Student: How does a binder grip a surface where acidic side chains lie among aromatic and aliphatic ones? That is the problem on this MoaF-like domain-containing protein from Emticicia.

The target sequence is: MNKILLLIGSIVFLSSCVGKGEEIPLIKTGKLEVGQTYVYDYGDALYEVKCLTDSTLRWECVFGEEKGRQETDRYYQKELEGNSVFVTWAEADGIGVSQVIDFNKNKVQSYLLIDKKIELAEAKITKK

The starting nanobody is: QLQLVESGGGLVQAGGSLRLSCTASGRTGAMGWFRQGPGKEREFVASIRWSGYNTYYADSVKGRFTISRDNAKNTLYLQMNSLKSEDTAVYYCAKLRGGLRYRLDPTVDRVDVWGKGTRVTVSS

Tutor: It has to cover nonpolar surface without stranding charged groups away from water or a partner. All structures here are computed, and the effect of each replacement is inferred from those predictions rather than measured. Numbering runs sequentially along each chain, with no antibody scheme. Each variant is built on the best design so far, the template.

Student: Is glycine in place of the binder's Leu100 an improvement or a regression?

Tutor: A predicted regression. Leucine rests against the target's Tyr42, Tyr47 and Leu112, whereas the glycine variant cannot be placed reliably. Losing the side chain probably uncovers that hydrophobic patch and loosens the loop.

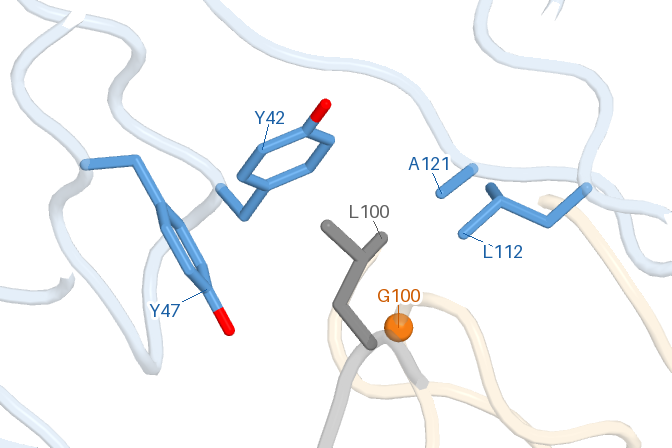
Glycine in place of Leu100, laid onto the template's pose, with the old side chain gray, the replacement orange and target residues Tyr42, Tyr47 and Leu112 blue. Here and below, any dashes link polar atoms that lie close in one sampled model; the text goes by what most predictions agree on, which may be fewer bonds.

Student: Judge serine in place of Arg103: does binding drop?

Tutor: No, it is predicted to hold steady. Arginine lies against the target's Ile114, Lys117 and Glu119, while serine hydrogen-bonds to Glu119, perhaps an even trade. The template keeps arginine.

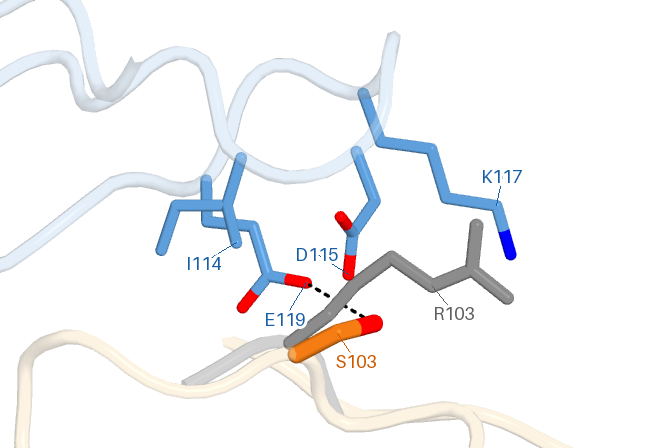
Serine in place of Arg103, with the target's Ile114, Lys117 and Glu119.

Student: Is binding enhanced by aspartate in place of Tyr53?

Tutor: No, modelled binding is essentially unaltered, so tyrosine stays. Its packing and hydrogen bond with the target's Glu122 give way to two neighboring negative charges. New contacts elsewhere may compensate, including a salt bridge from binder Asp105 to target Lys117.

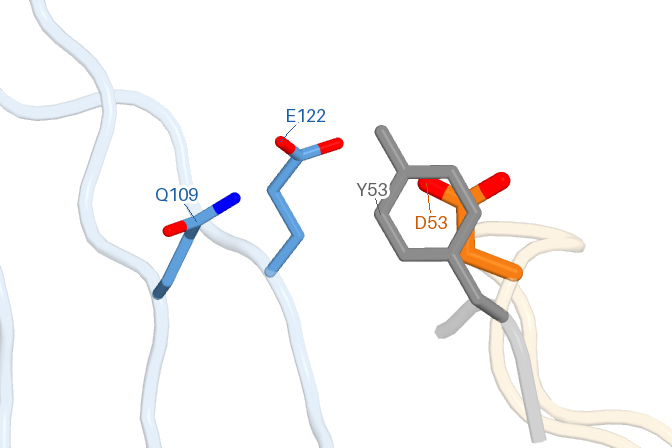
Aspartate in place of Tyr53, with the target's Gln109 and Glu122.

Student: How does binding shift, if at all, with tyrosine in place of Arg101?

Tutor: It shifts downward in the prediction. Arginine packs against the target's Trp59 and Ile95 and forms salt bridges with Glu66, Glu91 and Asp93. The tyrosine variant has no dependable pose, plausibly because a neutral ring cannot balance those acids.

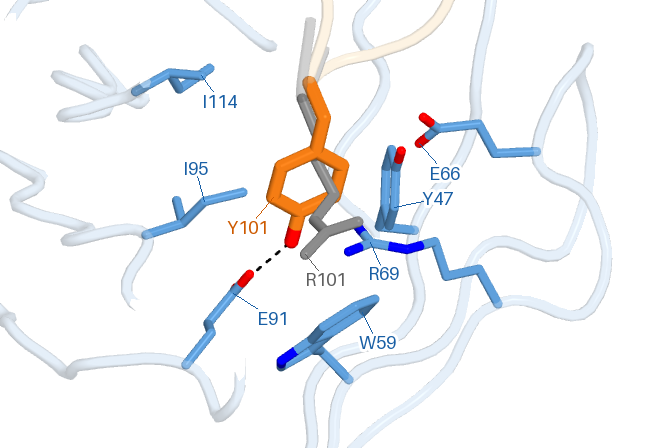
Tyrosine in place of Arg101, with the target's Trp59, Glu66, Glu91 and Ile95.

Student: Does asparagine in place of Asp112 improve on the template or fall behind it?

Tutor: Neither; it is predicted to perform on par and is not kept. Aspartate sits near the like-charged target Glu65, which asparagine only grazes. Any relief may be offset elsewhere, since binder Arg101 loses its bridge to target Asp93, although binder Arg103 gains one to target Asp115.

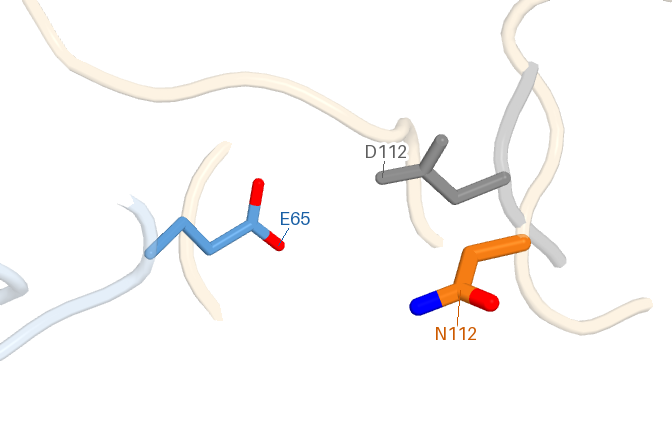
Asparagine in place of Asp112, with the target's Glu65.

Student: Take glutamine in place of Arg27: does binding drop?

Tutor: No, computed binding holds steady. Arginine hydrogen-bonds to the backbone of the target's Gly43 and leans on Phe63, while glutamine merely brushes Gly43 and Asp44. Arginine stays, but its contacts seem dispensable.

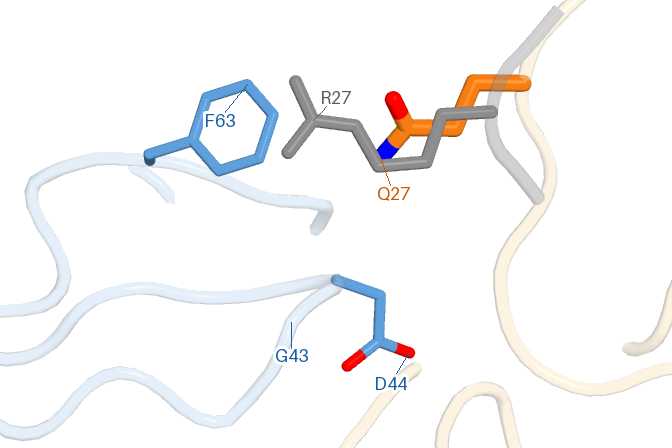
Glutamine in place of Arg27, with the target's Gly43, Asp44 and Phe63.

Student: Does histidine in place of Gly99 enhance binding?

Tutor: No, predicted binding is diminished. Glycine hardly meets the target's Glu65, yet with histidine the pose becomes uncertain. The loop may need glycine's small size or backbone freedom.

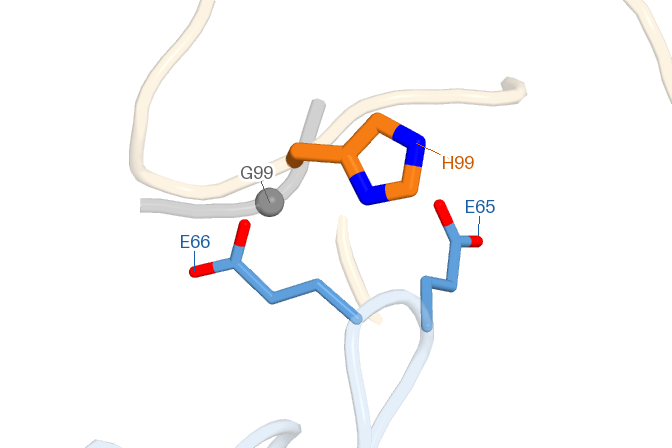
Histidine in place of Gly99, with the target's Glu65 and Glu66.

Student: Can you tell me whether binding shifts with glutamate in place of Leu100?

Tutor: It is expected to shift downward. Leucine's fit against the target's Tyr42, Tyr47 and Leu112 gives way to no trustworthy arrangement. Burying a charge is costly, and together with the glycine result this suggests a need for nonpolar bulk.

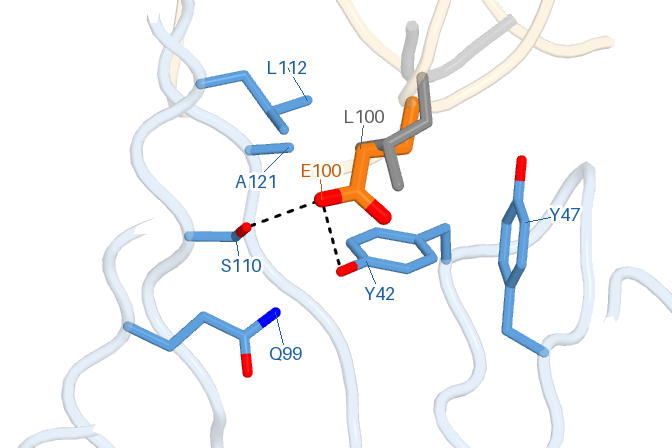
Glutamate in place of Leu100, with the target's Tyr42, Tyr47 and Leu112.

Student: Is lysine in place of Arg49 an improvement or a regression?

Tutor: A predicted improvement, and Lys49 enters the template. Both residues form a salt bridge with the target's Glu119. Meanwhile, binder Asn54 stops packing against target Leu120, and binder Leu104 loses its backbone hydrogen bond to that glutamate. Lysine's compact charged tip may fit better, but the contacts do not explain the gain.

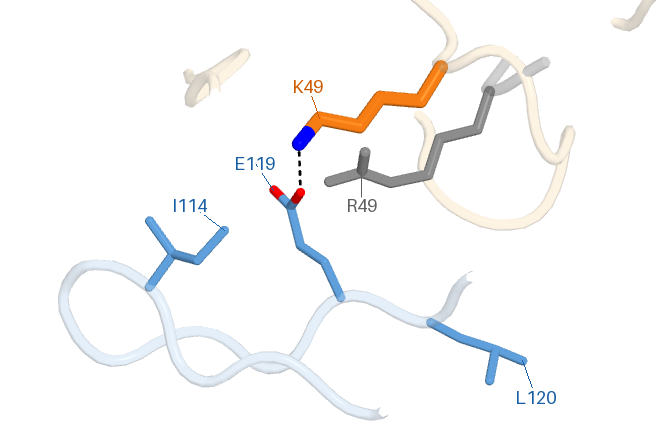
Lysine in place of Arg49, with the target's Ile114, Glu119 and Leu120.

Student: Judge phenylalanine in place of Asn54: does binding drop?

Tutor: Yes, it drops in the prediction. Asparagine hydrogen-bonds to the backbone of the target's Leu120. Phenylalanine spreads over Ile118, Glu119 and Leu120 without that bond, and binder Tyr56 loses its own to target Glu119. Extra packing apparently cannot repay the polar losses along this strand.

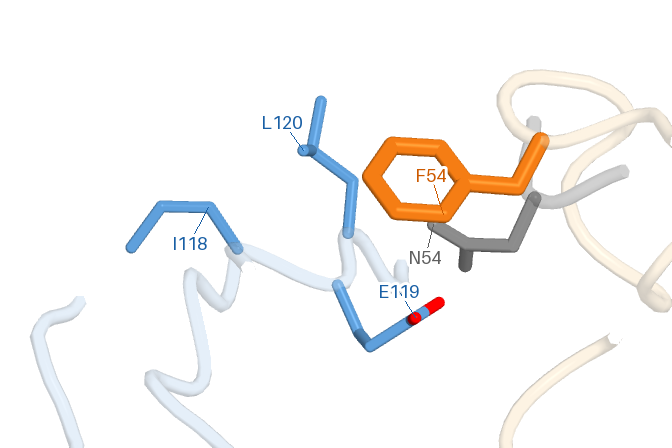
Phenylalanine in place of Asn54, with the target's Ile118, Glu119 and Leu120.

Student: Is binding enhanced by arginine in place of Tyr56?

Tutor: No, it is computed to be essentially unaltered, and tyrosine remains. The hydrogen bond to the target's Glu119 disappears, and arginine finds no lasting partner. That bond alone seems to matter little, and positive charge near an acid does not guarantee a salt bridge.

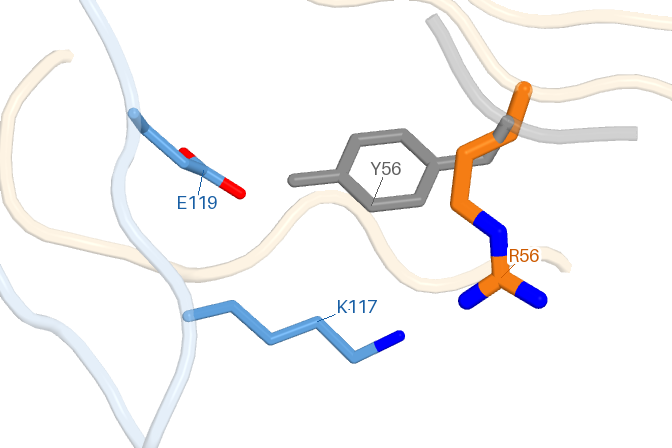
Arginine in place of Tyr56, with the target's Lys117 and Glu119.

Student: How does binding shift, if at all, with glycine in place of Tyr53?

Tutor: Predicted binding doesn't shift, so the template stands. Glycine gives up tyrosine's contacts with the target's Leu120 and Glu122. Binder neighbors may make up the difference: Ser51 bonds to that glutamate's backbone, and Asn54 settles against the leucine.

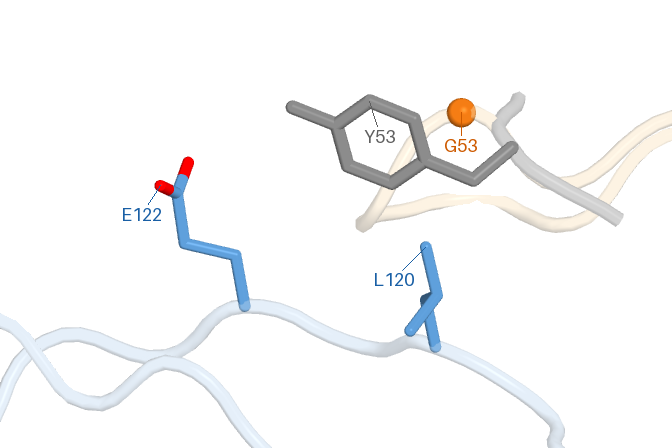
Glycine in place of Tyr53, with the target's Leu120 and Glu122.

Student: Is valine in place of Arg101 a step forward or back?

Tutor: A large step back, as modelled. Arginine reaches the target's Glu66, Glu91 and Asp93, whereas the variant with short, neutral valine finds no convincing pose. As with tyrosine, the likely problem is the loss of a positive charge on a long arm.

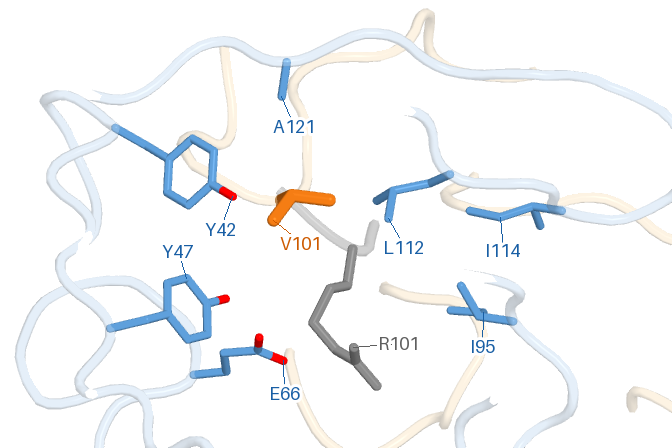
Valine in place of Arg101, with the target's Tyr47, Glu66 and Ile95.

Student: Consider isoleucine in place of Ser51: does binding drop?

Tutor: Yes, predicted binding drops. Serine only skims the target's Leu120, while isoleucine presses against Glu122. A branched hydrocarbon may shield that acid from water while offering no hydrogen bond.

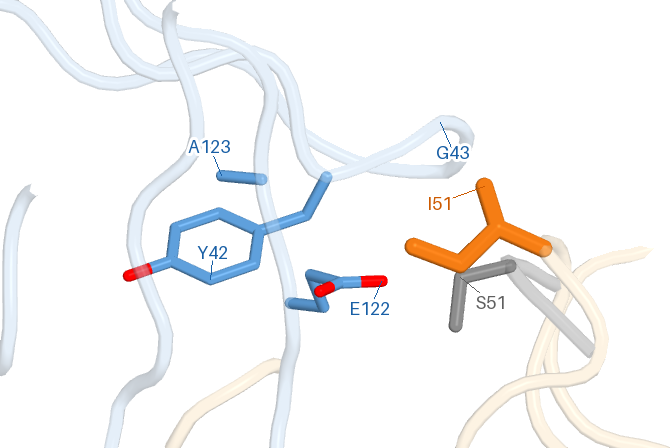
Isoleucine in place of Ser51, with the old binder laid onto the new pose beside the target's Tyr42, Gly43 and Glu122.

Student: Does leucine in place of Tyr102 enhance binding?

Tutor: Yes, modelled binding is enhanced, and Leu102 joins the template. Tyrosine scarcely reaches the target's Glu119, and leucine has no consistent contact. The benefit may be indirect, since neighboring Arg101 gains a hydrogen bond to target Tyr47 and packing against target Arg69.

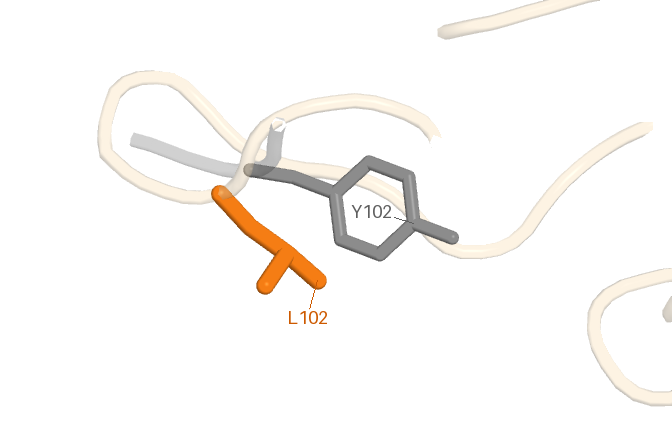
Leucine in place of Tyr102, with no target residue near enough to draw.

Student: How does binding shift, if at all, with proline in place of Leu104?

Tutor: It shifts sharply upward in the prediction, and proline is kept. Neither residue holds a contact with the target, and binder Arg103 ceases to rest on target Ile114, so contacts do not account for this. Proline restricts the backbone and might hold the loop in a shape suited to binding.

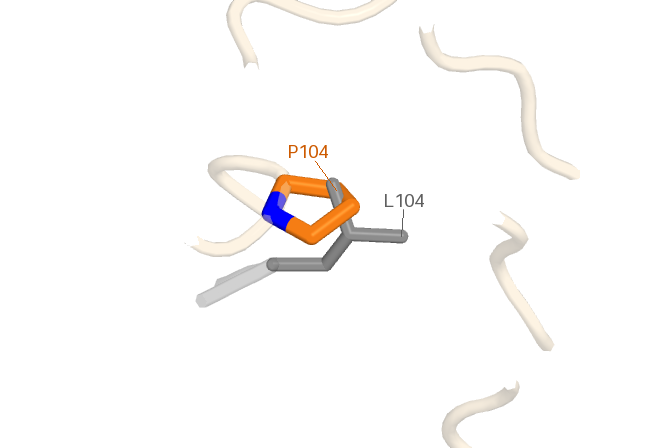
Proline in place of Leu104, with no target residue near enough to draw.

Student: Which design comes out best overall?

Tutor: The one combining Lys49, Leu102 and Pro104. It is predicted to bind far better than the start, with a confidently modelled interface.

Its sequence is: QLQLVESGGGLVQAGGSLRLSCTASGRTGAMGWFRQGPGKEREFVASIKWSGYNTYYADSVKGRFTISRDNAKNTLYLQMNSLKSEDTAVYYCAKLRGGLRLRPDPTVDRVDVWGKGTRVTVSS

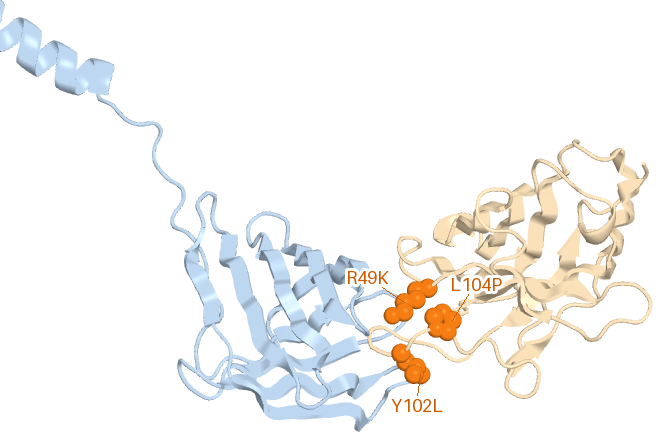
The whole final complex, with the target pale blue, the binder pale orange and its Lys49, Leu102 and Pro104 side chains as orange spheres.

Student: What does this target want from a binder, then?

Tutor: The predictions favor two adjacent binder anchors. Nonpolar Leu100 covers the target's Tyr42, Tyr47 and Leu112. Long, positive Arg101 lies against the target's Trp59 and Ile95 and pairs with Glu91. In the final design, both anchors also hydrogen-bond through their backbones to target Glu66.

Around them, the favored loop has glycine at 99, leucine at 102 and proline at 104, probably for shape, though Leu102 also ends up against target Glu66. Facing the target's Glu119 to Glu122 strand, the predictions prefer lysine at binder position 49 for the salt bridge, and small polar residues at 51 and 54 for hydrogen bonds to the target backbone. Binder positions 27, 53, 56, 103 and 112 tolerate the replacements tried.

The predictions argue against stripping or charging the side chain at 100, putting a neutral residue at 101, or adding bulk at 51, 54 or 99.